# Designing a minibinder against ribosomal RNA small subunit methyltransferase G

How can a small protein cover a surface that is partly greasy and partly charged? This site on ribosomal RNA small subunit methyltransferase G from Hyphomicrobiales is mostly helical, and it mixes aromatic and aliphatic side chains with lysine, arginine and histidine. A binder has to bury the nonpolar parts without stranding polar groups away from water. Every structure and binding outcome described here was computed, not measured.

Target sequence: MSADIRFDSLKTIVPAVSRETADRLIAFEDLFRKWSKAINLASPSTLADLWNRHILDSAQLFPLAKEATRWLDIGSGGGFPGIVTACFLAERSGGCIDLVESAGKKAAFLRTAAGHLYVPARVHSARIESMWEKIETPQVVTARALASLGDLFTLAEPWLSDGAKALFQKGRDYQREIDESRVGWSFDLVKHPSAIDQASVILEISNLRRKTD

Starting binder, 72 residues: SEEDEEKDRKFYPEIRRLMAEKLIDFFDGKITKQQALNAVWEKAKQFPNENLGAAVFDEYIDMVNAVEEAKQ

Co-folded model of the target and the binder:
């Protein structure tokens, strides 16, 4: 796939994307592909369609919070969505994102990527709960493929109850997870269909509170 | 000082880029482990905040070790 085809695909997701940001994302795709085999970042099937299934899938979050400059990605893994978001934030004044990943080899990869791409990402090699008092409440918290929705609420509660908005990427069972989480949690919800996978959704969550009966 | 804090903020992105470049070169087999460590050490010593410079270099050592382990 050529660089022009990659750029055009990004514009359908993020119309304002620059060539500079697209070039960063292409460089990230190359770095991820090179290192993934050595660090076990992704399966071979994932590598077959990395641009669509990971780069574009991550990029679609950015337009949902156009004015947010302070982001937090929990369970960052191989950098989806965290590093992709950092690439977009690199052109936004005051843009920054914290990435939390407990696996040492993955955190090393994320730090290498952030430095190589020259993007405003700070990588924390730590458990999410240990960062509750070390990371000031962001405007946006993101997660993909980390945990059930209820577990995500528990992991992110200190930030989400303090005014942060969540953008959580969920798969086919998202409605069941929403229904189950309503038992213990009160929250506002907007569902955004995924532009990449018909079975997937982005859950925009605000005003999270634990129910007390 | 405020001037030293400003220098630390500007210095950190630069050293992060150097660290990434040397790690990629080490991963690719273009330089040795010791060459990767030495190049970044000389830059890390320039941090006005000695504790920040030491922490950055410790982080880099962990990254180099993770890459070394991945290469085996």
């Amino acid at each position: 796939m050529s660089a022009d085809i990659r750029f055009d695909s990004l514009k359908t997701i993020v119309p304002a994307v620059s060539r500079e940001t697209a070039d960063r994302l292409i460089a990230f795709e190359d770095l991820f592909r090179k290192w993934s085999k050595a660090i076990n970042l992704a399966s071979p099937s994932t590598l077959a369609d990395l641009w669509n299934r990971h780069i574009l899938d991550s990029a679609q979050l950015f337009p949902l919070a156009k004015e947010a400059t302070r982001w937090l990605d929990i369970g960052s893994g191989g950098g989806f969505p965290g590093i992709v978001t950092a690439c977009f934030l690199a052109e936004r004044s005051g843009g920054c994102i914290d990435l939390v990943e407990s696996a040492g080899k993955k955190a090393a990869f994320l730090r290498t990527a952030a430095g190589h791409l020259y993007v405003p990402a700070r990588v924390h090699s730590a458990r999410i709960e240990s960062m509750w008092e070390k990371i000031e409440t962001p405007q946006v918290v993101t997660a993909r493929a980390l945990a059930s929705l209820g577990d995500l609420f528990t992991l992110a509660e200190p930030w989400l109850s303090d005014g942060a908005k969540a953008l959580f990427q969920k798969g086919r069972d998202y409605q069941r997870e929403i229904d189950e989480s309503r038992v213990g949690w009160s929250f506002d919800l907007v569902k955004h269909p995924s532009a990449i996978d018909q079975a997937s959704v982005i859950l925009e969550i605000s005003n999270l509170r634990r129910k007390t009966d | 000082s405020e001037e030293d804090e400003e220098k630390d903020r500007k210095f950190y992105p630069e050293i992060r880029r150097l660290m990434a470049e040397k790690l990629i070169d080490f991963f690719d087999g273009k330089i040795t482990k010791q060459q990767a460590l030495n190049a970044v050490w000389e830059k890390a010593k320039q941090f006005p905040n000695e504790n920040l410079g030491a922490a950055v270099f410790d982080e880099y050592i962990d990254m180099v070790n993770a890459v070394e382990e991945a290469k085996q």

In the starting model, binder helix 1 ran from the target's Tyr118, past His116 and Thr112, to Lys34 and Trp35. Binder helix 3 met the target's Arg111, Ala108, Lys105, Trp35 and Ala38. Each trial made substitutions in the running best, initially this starting binder.

## Trial 1

The predicted affinity class for p.Glu59Trp/p.Val67Trp/p.Glu69Gln was severely compromised. In binder helix 3, Glu59 had formed a salt bridge with the target's Arg111, Val67 had rested against target Trp35, and Glu69 had grazed target Lys105. The variant could not be placed reliably on the target. Two new indole rings may have crowded the interface, but no single substitution could be blamed. The starting design was kept.

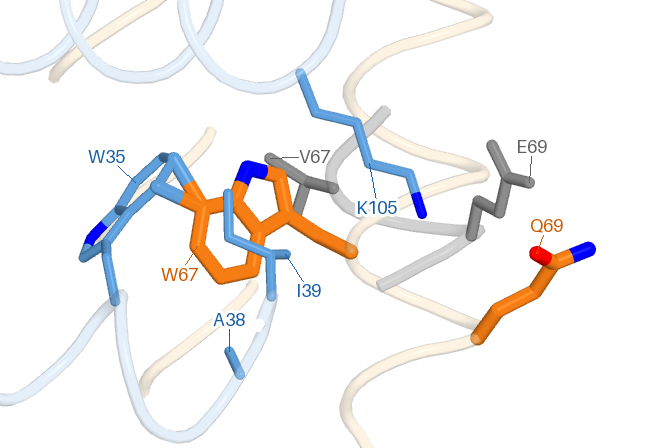
Binder p.Val67Trp and p.Glu69Gln near target Trp35, Ala38, Ile39 and Lys105, with old side chains gray, new ones orange and target residues blue. In every panel, a dashed line is a polar contact in that particular model; the text goes by what most predictions agree on, which may be fewer bonds.

## Trial 2

Applied to this binder, p.Arg17His yielded a much tighter predicted binder of the target. Arg17, in binder helix 1, had leaned on the target's Tyr118. Histidine kept that contact, added one with target His116, and hydrogen-bonded to the backbone of target Gly115. The compact imidazole probably suited this corner because it could offer both a flat surface and a polar nitrogen, with less flexibility to lose than arginine. This variant became the running best.

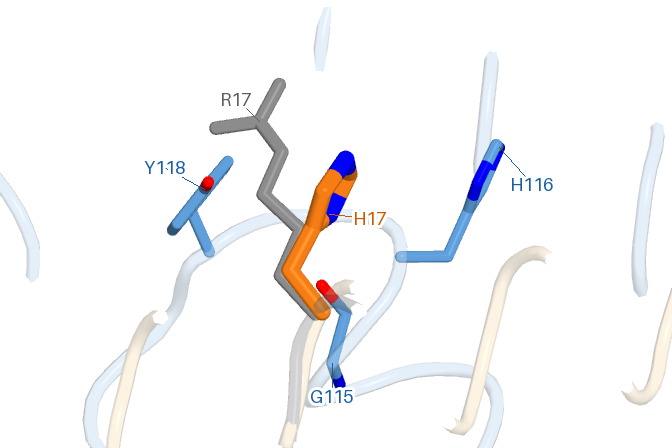
Binder p.Arg17His with target Gly115, His116 and Tyr118.

## Trial 3

Carrying p.Phe27Tyr, the modelled complex appeared less stable than the running best. Phe27, in binder helix 1, had lain against the target's Lys34, Trp35 and Ala38. Tyrosine retained these neighbours and added a hydrogen bond to the Lys34 backbone, while binder Glu69 gained contact with target Lys105. The contacts did not explain the loss, although the cost of taking a hydroxyl out of water may have outweighed the new bond. Phenylalanine stayed.

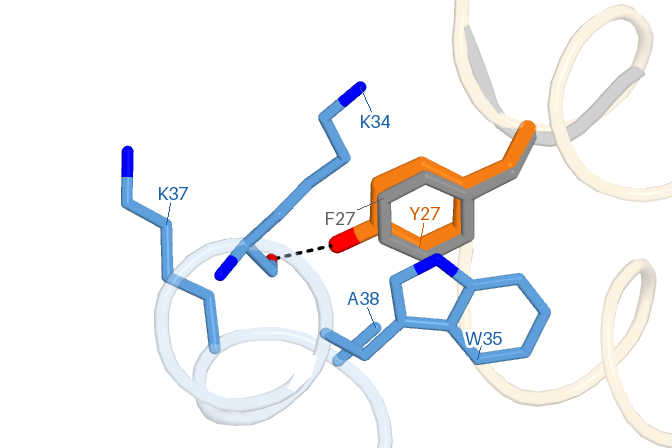
Binder p.Phe27Tyr with target Lys34, Trp35, Lys37 and Ala38.

## Trial 4

Engineered into the running best, p.Met63His greatly loosened predicted binding. Met63, in binder helix 3, had nestled against the target's Ala108 and Arg111, whereas histidine made no lasting contact. The binder shifted, its Glu59 lost the salt bridge and packing with target Arg111, and its Ala66 left target Lys105. A rigid, polar ring was probably a poor replacement for a flexible nonpolar chain here. The substitution was dropped.

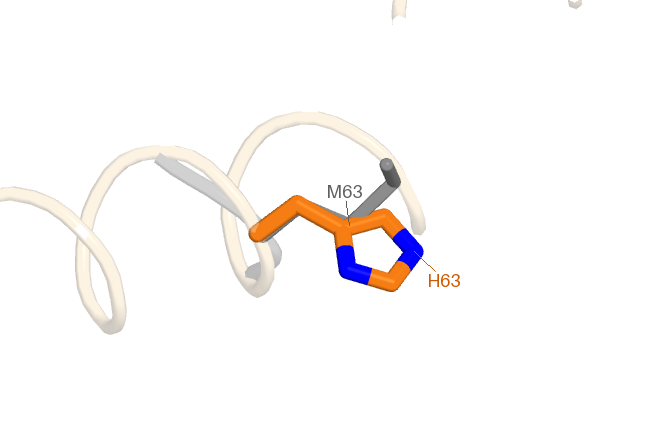
Binder p.Met63His, with the old binder laid onto the new pose and no target residue near enough to draw.

## Trial 5

The predicted affinity class for p.Leu23Met/p.Trp41Lys/p.Glu50Pro was improved. In binder helix 1, Met23 touched the target's Trp35 and Thr112, just as leucine had. Binder positions 41, in helix 2, and 50, in helix 3, had no steady target contact before or after. Binder Ala70 traded target Ala38 for Lys105, with which binder Ala66 lost close contact.

Methionine may have fitted more comfortably, or the other substitutions may have affected the binder's fold; the contacts could not settle this. All three were carried forward.

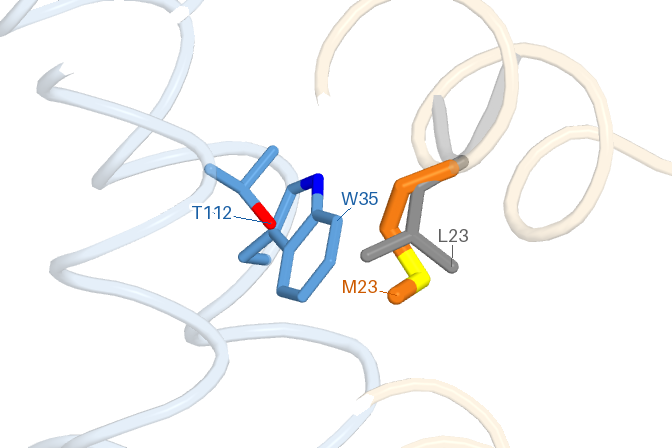
Binder p.Leu23Met with target Trp35 and Thr112.

## Trial 6

Applied to the running best, p.Met23Tyr/p.Ile24Phe/p.Lys71Val yielded a much looser predicted binder. Binder Met23 had touched the target's Trp35 and Thr112, and its neighbour Ile24 had sat among target Leu31, Thr112 and His116. Binder Lys71 had only brushed target Ala38 and Ile39. No dependable arrangement of the complex emerged. Adjacent aromatic rings plausibly overfilled space that had suited slimmer side chains, though neither was tested alone. The variant was discarded.

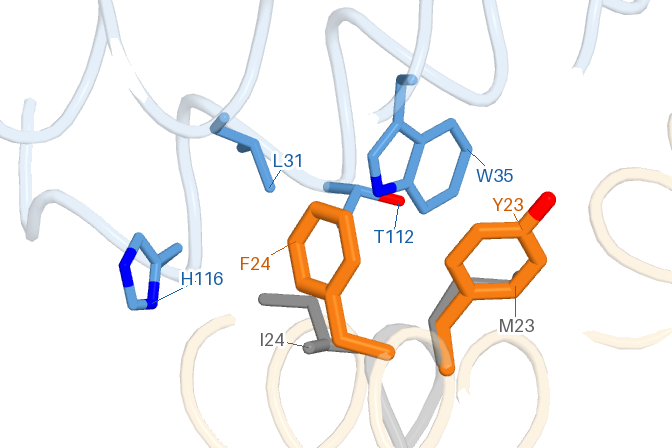
Binder p.Ile24Phe and p.Met23Tyr laid onto the earlier design's pose, with target Leu31, Trp35, Thr112 and His116.

## Trial 7

Carrying p.His17Ile/p.Phe27Tyr/p.Ala70Val, the modelled complex appeared far less stable than the running best. Its binding geometry was too uncertain to assign new contacts. Isoleucine could not supply the side-chain hydrogen bond that binder His17 had made to target Gly115, and tyrosine at binder position 27 had already been unfavourable alone. Valine also added bulk where binder Ala70 had met target Ile39 and Lys105. Any of these could have contributed, and none was kept.

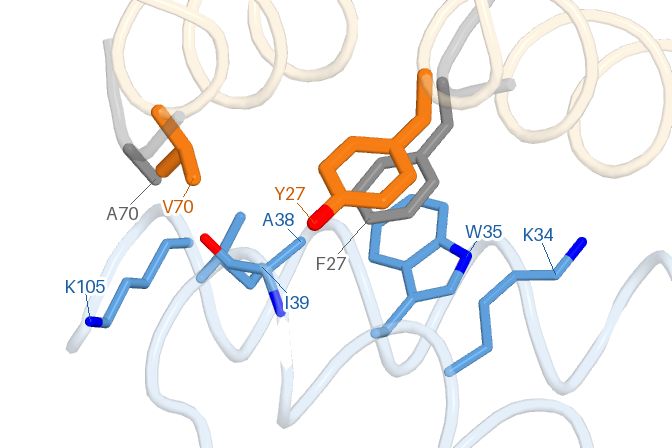
Binder p.Phe27Tyr and p.Ala70Val laid onto the earlier design's pose, with target Lys34, Trp35, Ala38, Ile39 and Lys105.

## Trial 8

Engineered into the running best, p.Phe27Ile/p.Asp28Asn/p.Glu59Asp sharply loosened predicted binding. Binder Ile27 still reached the target's Trp35 and Ala38, but not Lys34 or Ile39, which phenylalanine had also covered. Neutral Asn28 lost the binder's salt bridge to target Lys34. Binder Asp59, a methylene shorter than glutamate, scarcely reached target Arg111 and no longer paired with it. Packing and charge pairing thinned together, so their effects could not be separated. The running best stood.

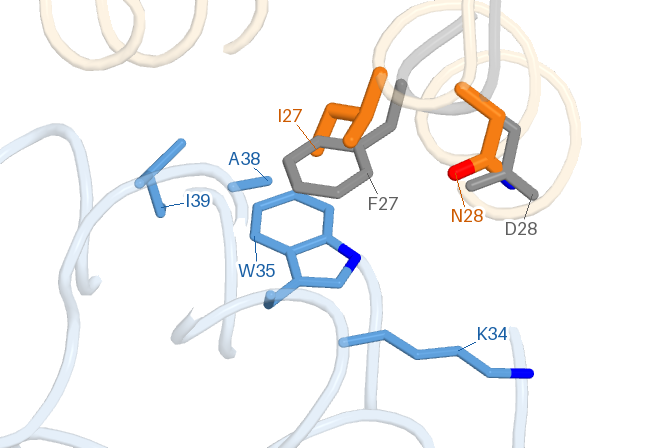
Binder p.Phe27Ile and p.Asp28Asn with target Lys34, Trp35, Ala38 and Ile39.

## Trial 9

The predicted affinity class for p.Lys71Leu was essentially unaltered. Near the end of binder helix 3, lysine had skimmed the target's Ala38 and Ile39, and leucine skimmed only Ala38. A nonpolar side chain pays off when it buries surface, and this one apparently buried little. The substitution was not adopted in this trial.

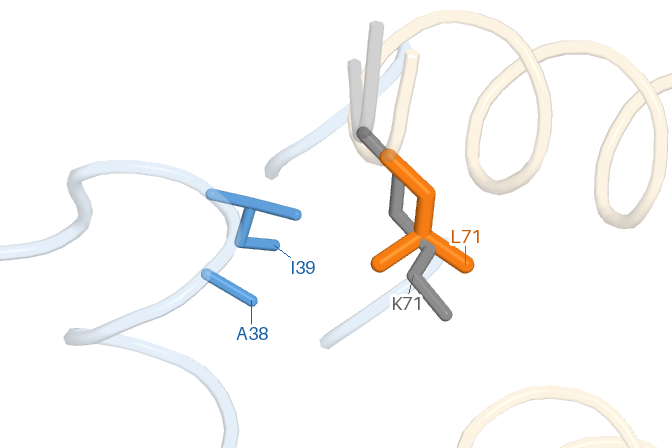
Binder p.Lys71Leu with target Ala38 and Ile39.

## Trial 10

Applied to the running best, p.Met63Phe/p.Ala66Arg/p.Lys71Phe yielded a far looser predicted binder. Binder Phe63 kept methionine's contacts with the target's Ala108 and Arg111. Binder Phe71 spread over target Trp35, Ala38 and Ile39, and binder Asp28 gained packing against target Lys34. However, where binder Ala66 had lightly touched target Gly104, Lys105 and Ala108, arginine brought a positive charge close to target Arg111.

Binder Glu59 also lost its packing with that arginine, and binder Ala70 lost target Ile39. Charge repulsion was a plausible cause, although the added bulk could also have mattered. The variant was rejected.

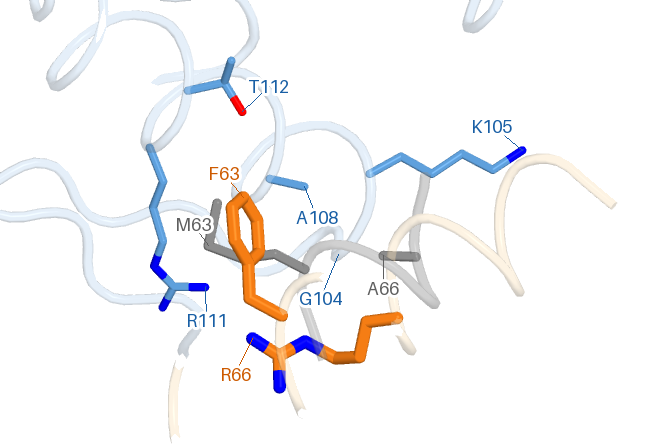
Binder p.Met63Phe and p.Ala66Arg with target Gly104, Lys105, Ala108, Arg111 and Thr112.

## Trial 11

Carrying p.Gln46Gly, the modelled complex appeared about as stable as the running best. Neither residue at this position in binder helix 2 made steady contact with the target. Glycine generally destabilizes helices, but no such cost showed in the predicted binding. Glutamine was retained.

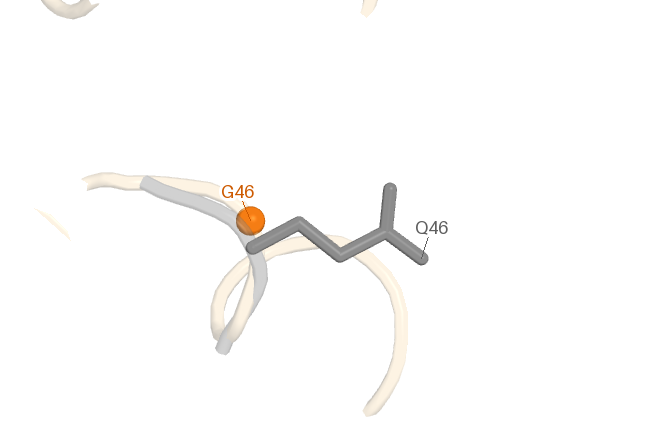
Binder p.Gln46Gly, with no target residue close enough to draw.

## Trial 12

Engineered into the running best, p.Arg16Ser/p.His17Gln/p.Ala70Ser greatly loosened predicted binding. Binder Arg16 had grazed the target's Gly115 and Ala121, and serine grazed only Gly115. Binder Ser70 kept alanine's contacts with target Ile39 and Lys105. Binder Gln17 still met target Tyr118, but lost both His116 and the hydrogen bond to Gly115.

Binder Glu21 also lost a hydrogen bond to target His116, while binder Pro13 settled against target Tyr118. The disrupted polar network pointed to position 17, without proving it responsible. Nothing was carried forward.

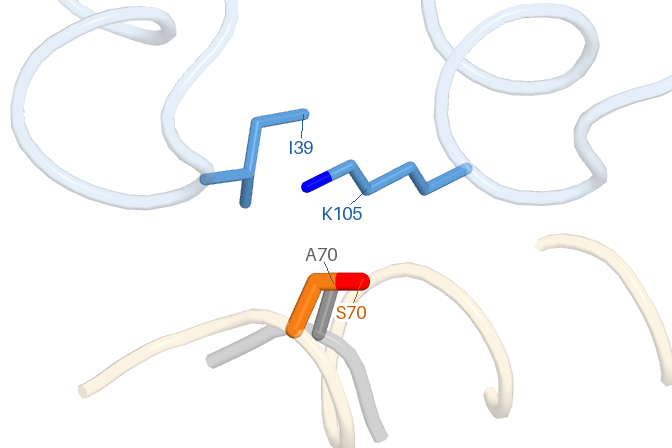
Binder p.Ala70Ser with target Ile39 and Lys105.

## Trial 13

The predicted affinity class for p.Pro48Val/p.Glu59Ile/p.Lys71Leu was improved. Binder position 48, in a loop, had no steady target contact with either residue, and binder Leu71 again only skimmed target Ala38. Binder Ile59 gave up the salt bridge to the target's Arg111 but stayed in contact with its side chain.

Exposed salt bridges often contribute little, and isoleucine may have suited the nonpolar stem of arginine. Leu71 had made little difference alone, but the contributions of Val48 and Ile59 were never isolated. The triple variant became the running best.

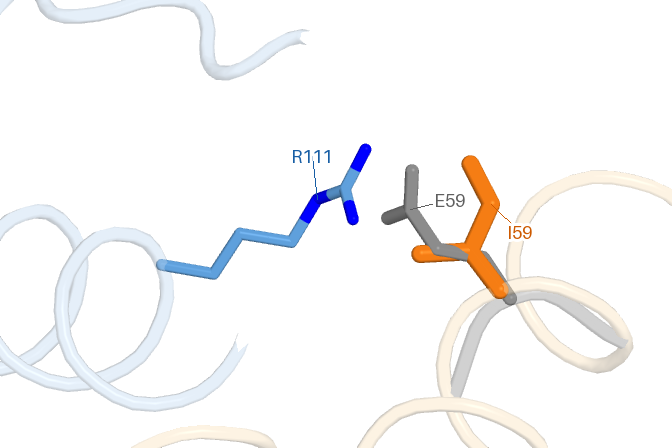
Binder p.Glu59Ile with target Arg111.

## Trial 14

Applied to the running best, p.Pro13Ala/p.Glu21Lys/p.Phe27Asp yielded a much looser predicted binder, with no trustworthy placement on the target. In binder helix 1, Pro13 had lightly touched target Tyr118, Glu21 had hydrogen-bonded to target His116, and Phe27 had covered target Lys34, Trp35 and Ala38. Reversing the charge beside the histidine and replacing an aromatic ring with a small carboxylate were both likely liabilities. The variant was set aside.

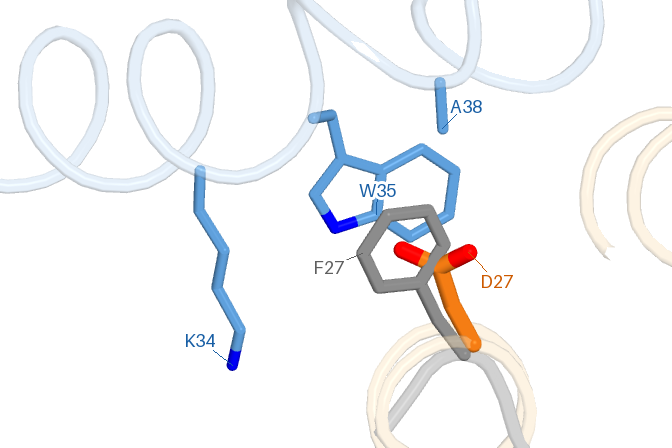
Binder p.Phe27Asp laid onto the earlier design's pose, with target Lys34, Trp35 and Ala38.

## Trial 15

Carrying p.Arg16Met/p.Glu21Tyr/p.Asp28Tyr, the modelled complex appeared much less stable than the running best. Neither tyrosine held a target contact, so the binder lost Glu21's hydrogen bond to target His116 and Asp28's salt bridge to target Lys34. The binder moved, and its His17 left target His116. Binder position 16, formerly just touching target Gly115 and Ala121, now lay against target Trp35. The two carboxylates may have helped keep helix 1 in register, and the running best was retained.

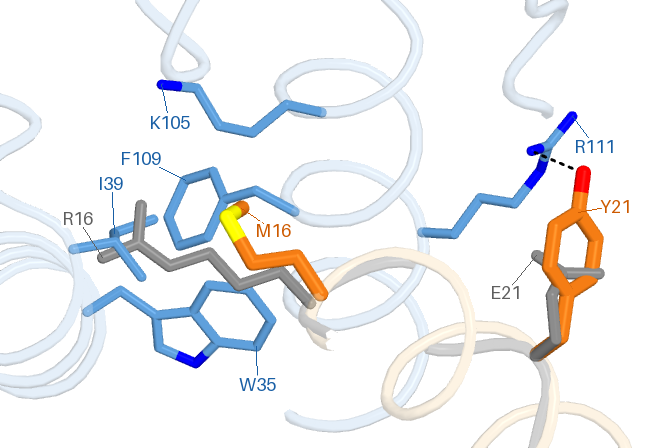
Binder p.Arg16Met and p.Glu21Tyr, with the old binder laid onto the new pose, and target Trp35, Ile39, Lys105, Phe109 and Arg111.

## Trial 16

Engineered into the running best, p.Glu69Gln roughly preserved predicted binding. Binder Glu69 had made only glancing contact with the target's Lys105, and glutamine made none that lasted. This charge apparently mattered little, which suggested that the tryptophans had been the main problem in trial 1. Glutamate remained.

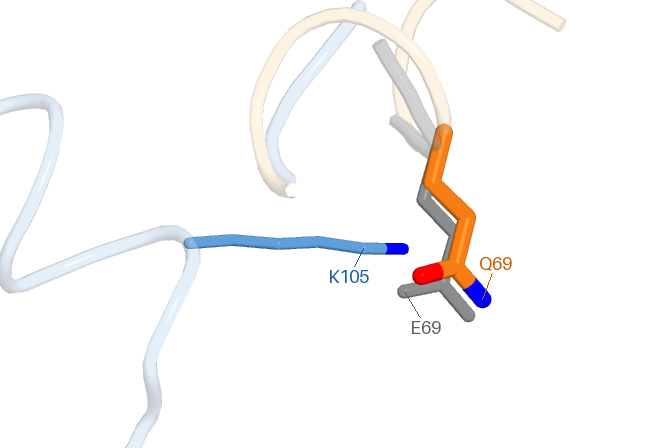
Binder p.Glu69Gln with target Lys105.

## The best design and what the target wants

The best design came from trial 13 and carried p.Arg17His/p.Leu23Met/p.Trp41Lys/p.Pro48Val/p.Glu50Pro/p.Glu59Ile/p.Lys71Leu. It was predicted to bind far better than the starting design, with a confidently modelled interface.

Final binder: SEEDEEKDRKFYPEIRHLMAEKMIDFFDGKITKQQALNAVKEKAKQFVNPNLGAAVFDIYIDMVNAVEEALQ

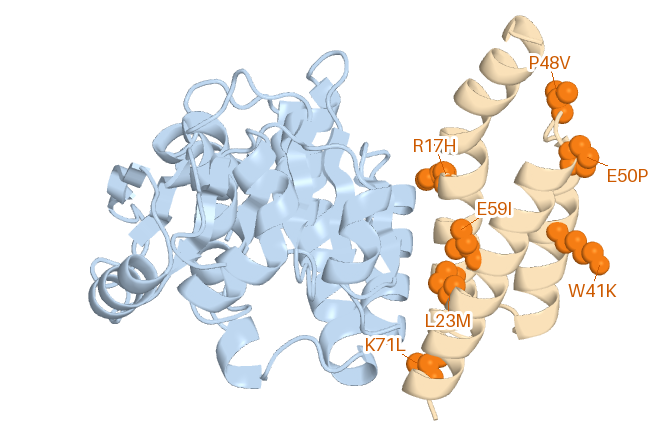
The whole final complex, with the target pale blue, the binder pale orange and side chains that differ from the start as orange spheres.

On binder helix 1, the predictions favour histidine at position 17, hydrogen-bonded to the target's Gly115 backbone and set against target His116 and Tyr118. This was the only gain traced to a single substitution. They also favour a nonpolar stripe of binder Ala20, Met23, Ile24 and Phe27 across target Leu31, Trp35, Ala38, Thr112 and His116, with phenylalanine preferred to tyrosine. Binder Glu21 and Asp28 supply acidic partners for target His116 and Lys34, though they were only ever replaced alongside other residues.

On binder helix 3, the predictions favour moderate nonpolar side chains: Ile59 and Met63 against target Arg111, and Val67 against target Trp35. A salt bridge to Arg111 appeared dispensable. Small alanines at binder positions 66 and 70 fit beside target Lys105, while positions 46, 69 and 71 tolerated the single substitutions tried.

The predictions argue against histidine at binder position 63 and against giving up Phe27. More tentatively, since the evidence came from combined substitutions, they discourage losing the polar contacts around target His116, placing large aromatics at binder positions 23, 24, 59 or 67, and bringing positive charge close to target Arg111.